A minibinder against a putative gamma-glutamylcyclotransferase

The target was a putative gamma-glutamylcyclotransferase from Pseudomonadota.

Target sequence: MSTYSVFTYGTLQVPVVMHAVTGKELKPVAATLVGYQCFKFREKTFPGIIKNSTCTIDGMLYRNIDQQTLERIDQFEDVAYERCMLDVQVGDKTEQAFVYVTRDEYRKWLSDEEWDLVEFEREHLEKYLKRIAGL

Starting binder sequence: SLSRAERRWQLMMKYRKQILKLFYKAEEEIGLNAEIAKAILREFAAKHPDFRELFPNVFRPDVTFEEIPETFFI

Modelled complex:
Amino acid sequence: MSTYSVFTYGTLQVPVVMHAVTGKELKPVAATLVGYQCFKFREKTFPGIIKNSTCTIDGMLYRNIDQQTLERIDQFEDVAYERCMLDVQVGDKTEQAFVYVTRDEYRKWLSDEEWDLVEFEREHLEKYLKRIAGL
Amino acid sequence: SLSRAERRWQLMMKYRKQILKLFYKAEEEIGLNAEIAKAILREFAAKHPDFRELFPNVFRPDVTFEEIPETFFI
């Protein structure tokens, strides 16, 4: 049975959000993605990433994701994303993981403002969870 | 096993993505505001009766933009 890894840099880094989406208590490890920059989407509370060779983003790597869980995450993600297989860094090691990257045709919906996880948790998380629960 | 909640999730995710595409297109062509979003949702519901069952409150006359099922905006 195949398992997958998923690197998250946005709202799914928050354990309660991942649980709300997948129904599972998944335990991630800290990871980074080199060569990408993370921006707010216009009028959204979640971010998108685009290539930038001078940037690195922090995130969380979820390993041992089964097919059903991956499909659930796919269903949850906005139409503006494409799921890509990329190298991520975990300490000194490189691991492949799925990453949701902004599709070229939706890049115009990114603002020039960098997305901040602490701001999201403080100001948007509660409402975001209610939106997921309404699903 | 498949619960009522899981069936609801899959149906909502199907329609949510279709609605998101309509919202992005509307924003690009004419702009998106509460009245345009409501019009899009009402037209969609006319074509998809099971969509209306998912969101029975979305078509009340007193629904504001903030009360439209924000699951389309996650």

All structures and binding outcomes described here were predicted by computation, and none was measured.

The first step combined M13→N, E28→D and P69→Q in the binder and gave a large predicted gain. On the binder's first helix, M13 had rested against the target's Q75 and L135, and the smaller asparagine kept only Q75. D28 preserved the salt bridge to the target's K108 but lost contact with its W109. In the third helix, Q69 donated or accepted a hydrogen bond at the target's K44, in this case necessarily from the lysine, where proline had made no steady contact. The binder's F73 also settled against that lysine. No single mutation could be credited, and all three were carried into the reference, the best design so far.

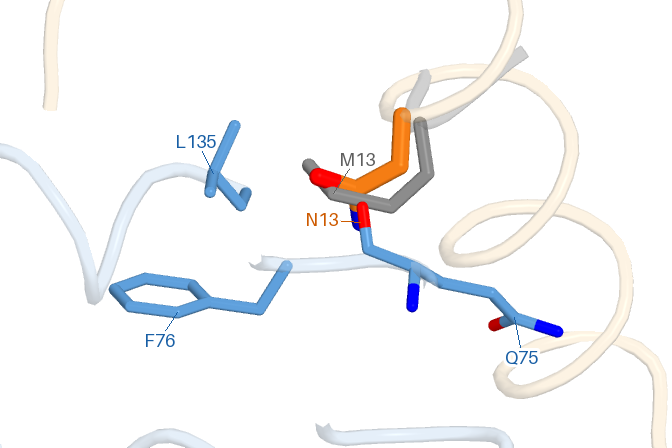
M13→N beside the target's Q75, F76 and L135, with the old side chain in gray, the new one in orange and target residues in blue. Each close-up shows one of several predicted models, with close polar atoms joined by dashes; a bond that most other predictions lack is treated as absent in the text.

The next step, E27→D in the first helix, was predicted to improve binding. Glutamate had formed a salt bridge with the target's R42 and touched its W109. Aspartate instead made a hydrogen bond to W109, while the binder's neighboring D28 gained contact with the target's K108 and W109. The shorter acid may have let this part of the helix sit more snugly. D27 joined the reference.

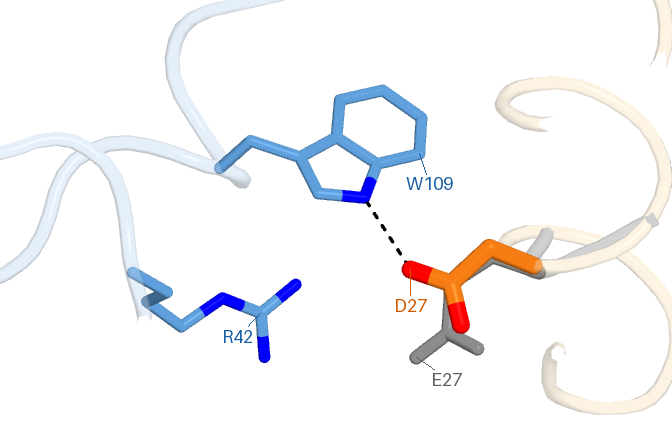
E27→D with the target's R42 and W109.

Y24→V was computed to be strongly unfavorable and was discarded. From the first helix, the tyrosine had lain against the target's D78, V79, Y106 and W109 and hydrogen-bonded to D78. With valine, the binder could not be placed reliably on the target. A short, branched side chain offers neither a broad ring nor a hydroxyl, which suggested that the tyrosine was an anchor.

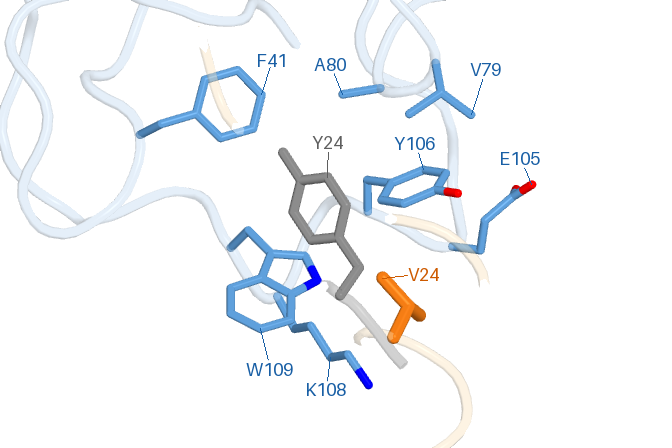
Y24→V among target residues including V79, Y106 and W109.

Together, Q10→N, M12→Y and L20→R, all in the first helix, brought a large predicted loss and were not kept. Position 10 still only grazed the target's Q75, and Y12 met its L135 as methionine had. R20 formed a salt bridge with the target's D78 but gave up leucine's contact with V79, and the binder's Y24 no longer leaned on D78. The arginine may have disturbed that anchor, although this step could not separate the three mutations.

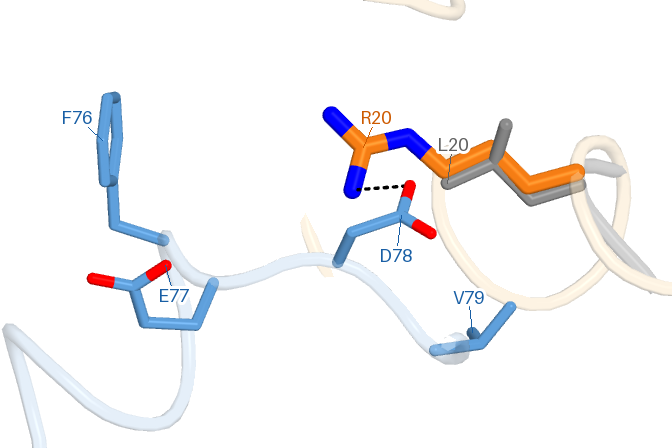
L20→R beside the target's F76, E77, D78 and V79.

E70→D, in the third helix, left predicted binding about the same. In the reference, glutamate paired with both K127 and R131 of the target, whereas the shorter aspartate reached only R131. The bridge to K127 thus seemed to contribute little, as is common for charge pairs open to water. The reference retained E70.

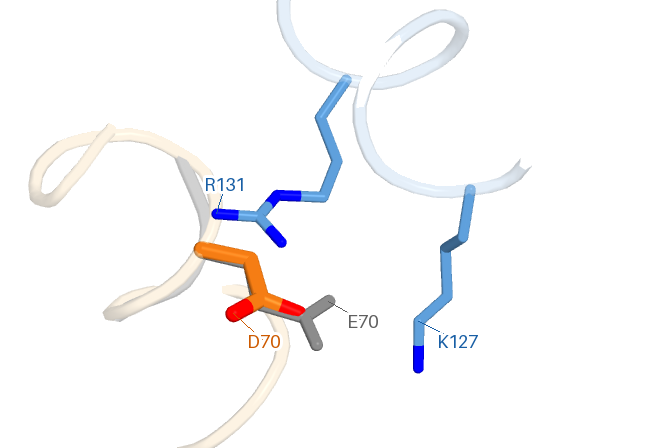
E70→D with the target's K127 and R131.

With R16→K, the binder was predicted to bind far more weakly, so arginine stayed. From the first helix, R16 had hydrogen-bonded to the backbone of the target's Q75 and F76, while lysine found no stable partner. Both carry a positive charge, so the loss probably reflected the reach and geometry of the guanidinium group, whose spread of donors suits backbone carbonyls.

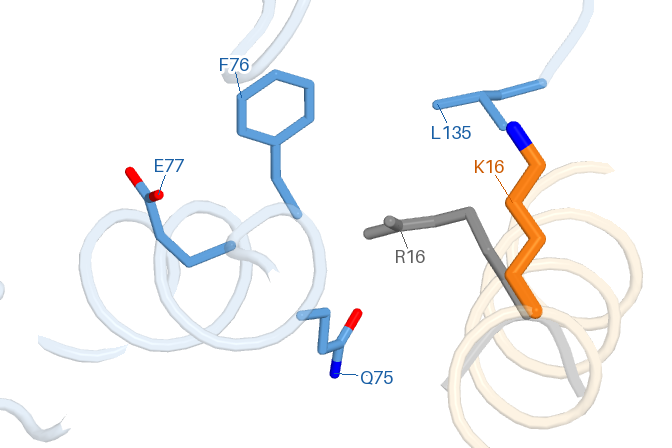
R16→K near the target's Q75, F76, E77 and L135.

The step E66→L was computed to be roughly neutral and was not adopted. The third-helix glutamate had formed a salt bridge with the target's K127, and leucine made no lasting contact. As at position 70, pairing with this lysine appeared dispensable.

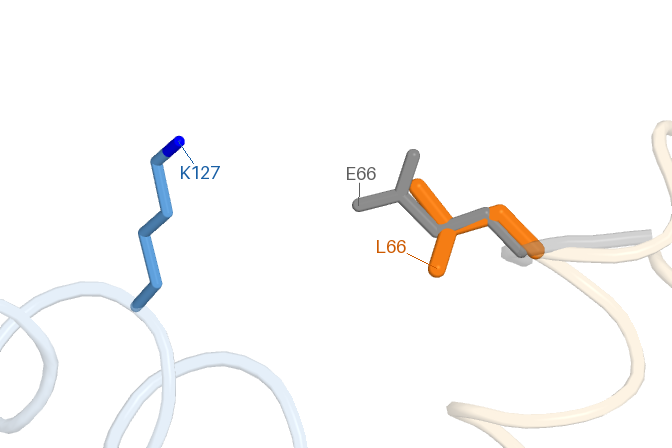
E66→L with the target's K127.

F73→M, in the binder's C-terminal loop, was disfavored by the calculation. Phenylalanine had lain against both K44 and F46 of the target, but methionine touched only F46. A flat ring can meet another aromatic group and the hydrocarbon stem of a lysine at once, which the slimmer, flexible chain apparently could not. F73 remained.

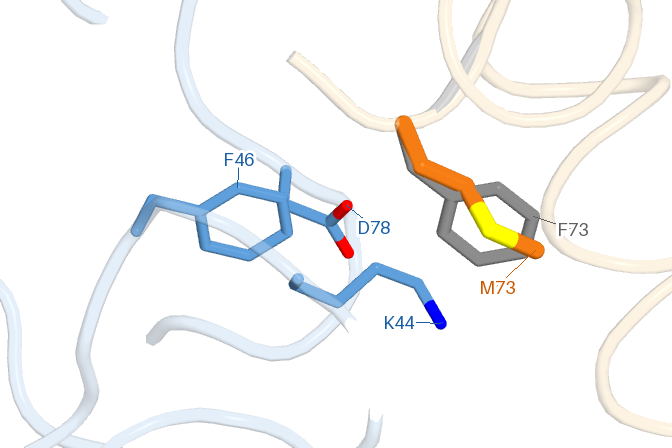
F73→M beside the target's K44, F46 and D78.

The combination of R8→N, R16→A and F73→I was predicted to impair binding severely and was dropped. No dependable arrangement of the complex emerged. R8 had only brushed the target's G134, but R16 had bonded to its backbone at Q75 and F76, and F73 had covered its K44 and F46. The earlier single mutations made positions 16 and 73 the likelier causes, though their shares were unknown.

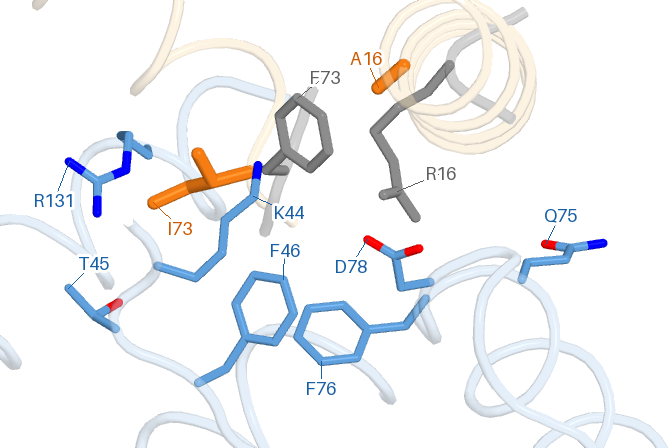
F73→I and R16→A with target residues including K44, F46, Q75 and F76.

L20→Q produced a predicted gain and entered the reference. Glutamine kept leucine's contacts with the target's D78 and V79 and added a hydrogen bond to the backbone of V79. A neutral amide probably suited this loop, where a hydrophobic side chain sits beside exposed polar groups, and unlike the arginine tried earlier it stayed against V79. Elsewhere, the binder's R8 bonded to the backbone of the target's G134, while its Q69 let go of the target's K44.

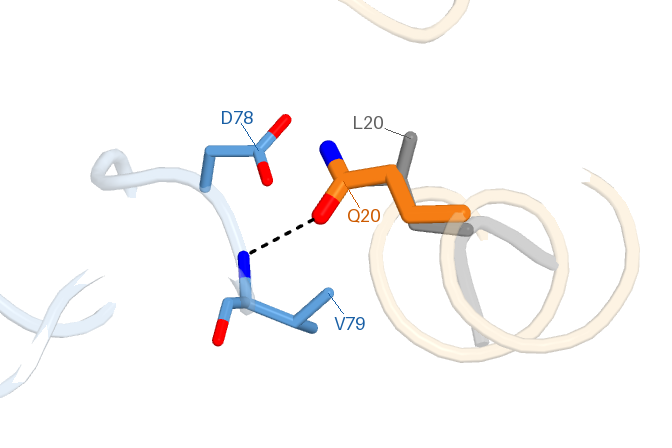
L20→Q with the target's D78 and V79.

R16→L was computed to be unfavorable and was set aside. Arginine's hydrogen bond to the backbone of the target's F76 gave way to a hydrophobic contact with its L135. That contact may explain why the loss was milder than with lysine, but neither substitute reproduced the backbone bond.

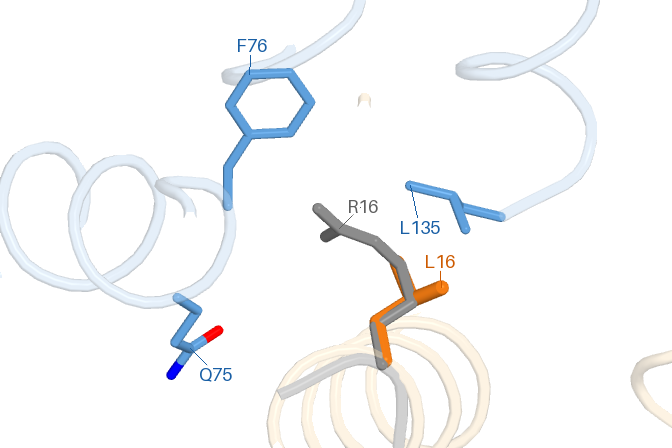
R16→L near the target's Q75, F76 and L135.

The step Y24→F led to a large predicted loss, and tyrosine was retained. The ring still met the target's Y106 and W109, but the hydrogen bond to its D78 vanished, along with contacts to K44, D78 and V79. The binder's R16 and Q20 engaged D78 instead without making up the deficit. Since only a hydroxyl had been removed, that group appeared central to seating the ring against the target's loop.

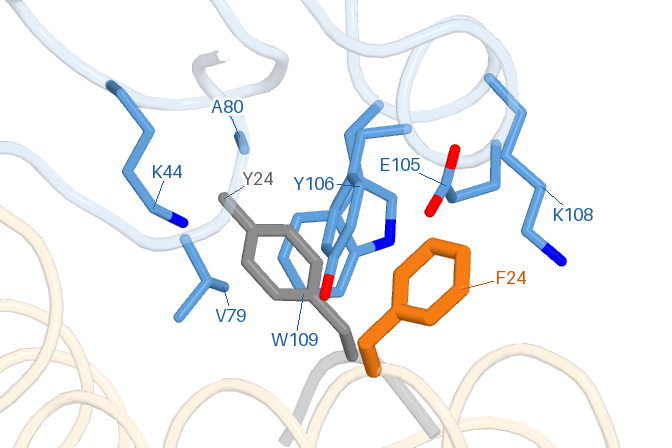
Y24→F among target residues including K44, V79, Y106 and W109.

Q10→V made no appreciable difference to predicted binding and was not carried forward. Both side chains only skimmed the target's Q75, so the position seemed too peripheral for a change in polarity to matter.

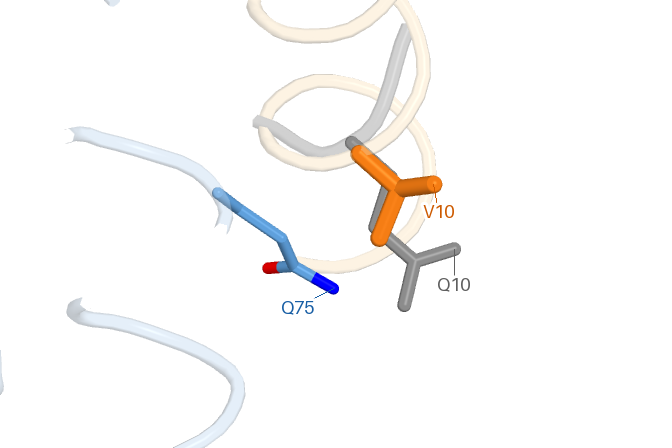
Q10→V with the target's Q75.

Q10→R, Y24→R and E43→D, made together, were strongly disfavored by the calculation and were rejected. The binder's position on the target became uncertain. Q10 had been marginal, and E43, in the second helix, had no steady partner on the target. Losing Y24 was therefore the most plausible cause, in line with the valine and phenylalanine results, although it was not isolated here.

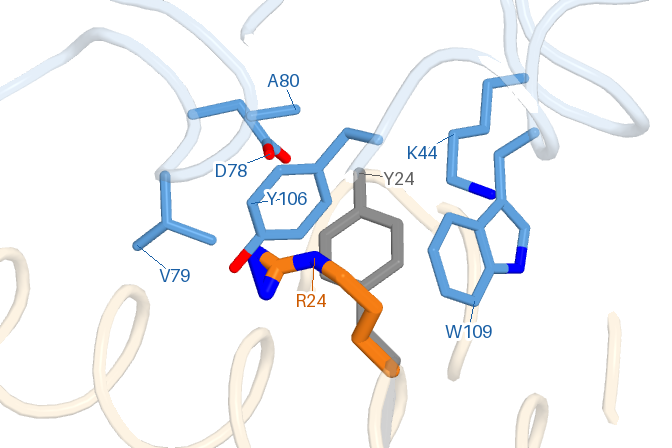
Y24→R, laid onto the earlier design's pose, among target residues including D78, V79, Y106 and W109.

The variant carrying W9→E was predicted to bind more weakly, so W9 stayed. Early in the first helix, the tryptophan had touched the target's V21, R72, F76 and L135 and hydrogen-bonded to its Q75. Glutamate offered only a salt bridge to R72, and the binder's R8 and R16 lost their bonds to the target's backbone. The charge pair was apparently a poor trade for a large ring covering a mostly hydrophobic patch.

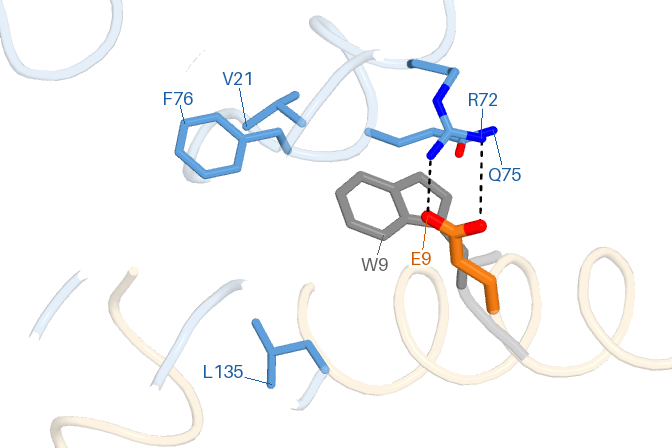
W9→E with the target's V21, R72, Q75, F76 and L135.

R8→H was essentially neutral in the calculation, and the reference was unchanged. Histidine lost arginine's hydrogen bond to the backbone of the target's G134 and only brushed L135. That bond had come and gone among the variants and seemed far less important than the one made by the binder's R16.

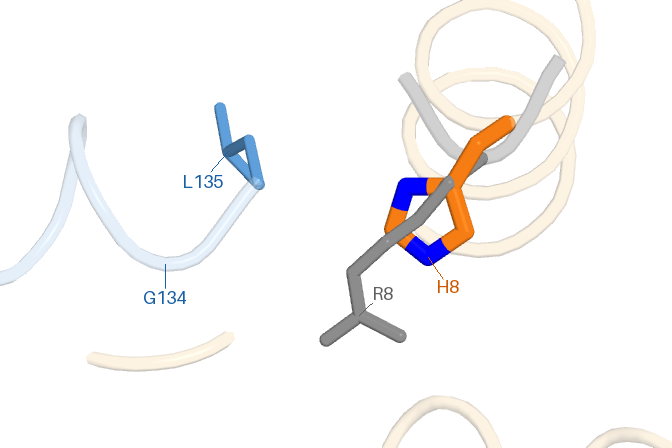
R8→H beside the target's G134 and L135.

With I74→F, at the binder's C-terminus, predicted binding held about level, and isoleucine was kept. Phenylalanine preserved the contacts with the target's F76, Y128 and L135, extended them to R131 and I132, and gained a hydrogen bond from its backbone to Y128. The site had room for a larger hydrophobic group, but the contacts did not explain why no gain followed.

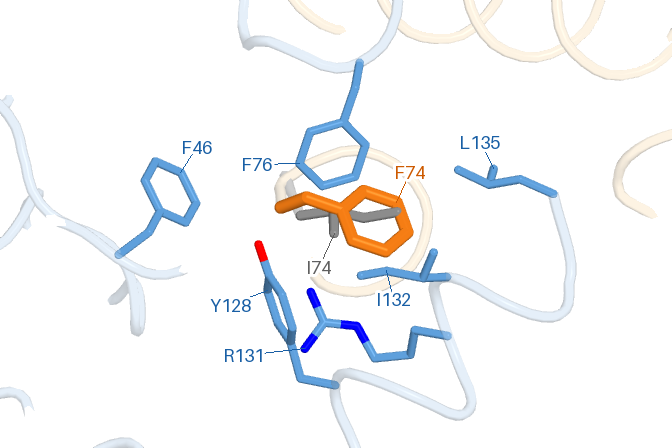
I74→F among the target's F46, F76, Y128, R131, I132 and L135.

The step combining R8→K, D27→W and D28→R was computed to be highly unfavorable and was discarded. K8 lost the bond to the target's G134. In the reference, D27 by then paired with the target's R42 as well as hydrogen-bonding to its W109, and tryptophan kept only a nonpolar contact with W109. R28 put a positive charge beside the target's K108, where aspartate had made a salt bridge. Because position 8 had tolerated histidine, removal of the acids was the likelier cause, though neither was tested alone in this way.

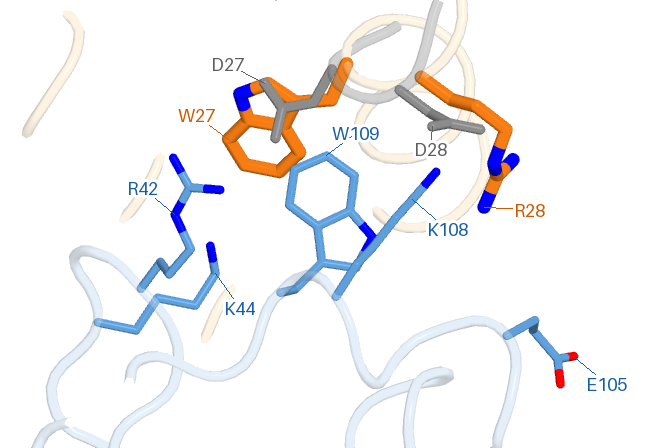
D28→R and D27→W with target residues including R42, K108 and W109.

F73→Q was predicted to impair binding greatly and was not kept. Glutamine touched the target's K44 and hydrogen-bonded to it but lost F46. Methionine had done the reverse, holding F46 alone at a smaller cost. Together they suggested that this position needed both contacts, with hydrophobic cover of F46 the more valuable.

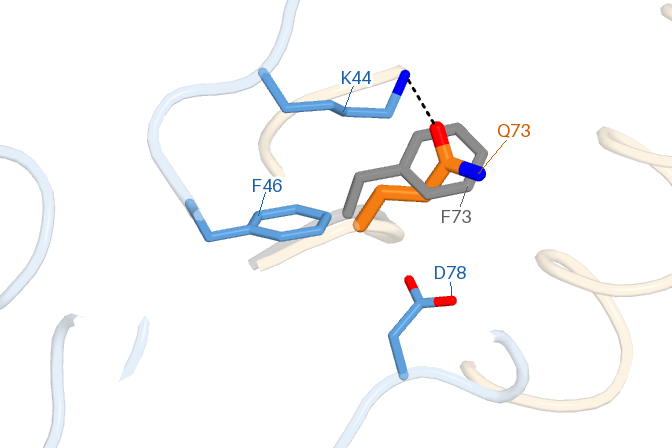
F73→Q beside the target's K44, F46 and D78.

The best design overall was the reference established by L20→Q, which also carried M13→N, E27→D, E28→D and P69→Q. It was predicted to bind far more tightly than the starting binder, and its interface was modelled with confidence.

Final binder sequence: SLSRAERRWQLMNKYRKQIQKLFYKADDEIGLNAEIAKAILREFAAKHPDFRELFPNVFRPDVTFEEIQETFFI

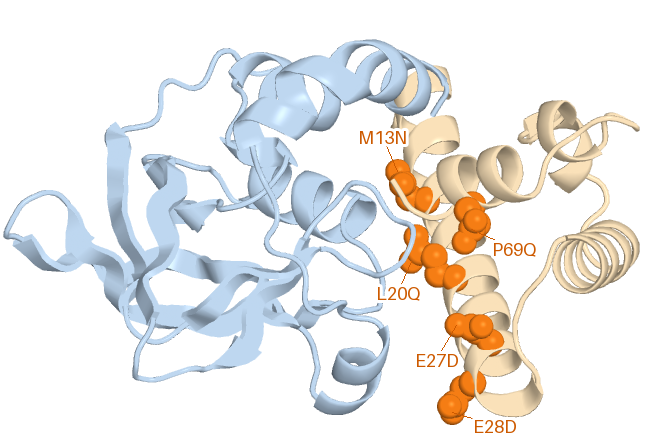
The whole final complex, with the target in pale blue, the binder in pale orange and the side chains that differ from the start as orange spheres.

For this target, the predictions favor an interface carried by the binder's first helix and C-terminal loop. Position 24 needs tyrosine, with its ring against the target's Y106 and W109 and its hydroxyl at D78. Position 16 favors arginine directed at the target's backbone around F76, and position 20 a neutral amide that reaches the backbone of V79. Large aromatic side chains suit position 9, over the target's V21, F76 and L135, and position 73, across its K44 and F46. Short acids at 27 and 28 complement the target's R42, K108 and W109. Binder positions 8, 10, 66, 70 and 74 accepted the single substitutions tried there. The calculations argue against removing the tyrosine hydroxyl, treating lysine as equivalent to arginine, trading aromatic contacts for a lone salt bridge or hydrogen bond, and, less certainly, placing positive charge beside the target's K108.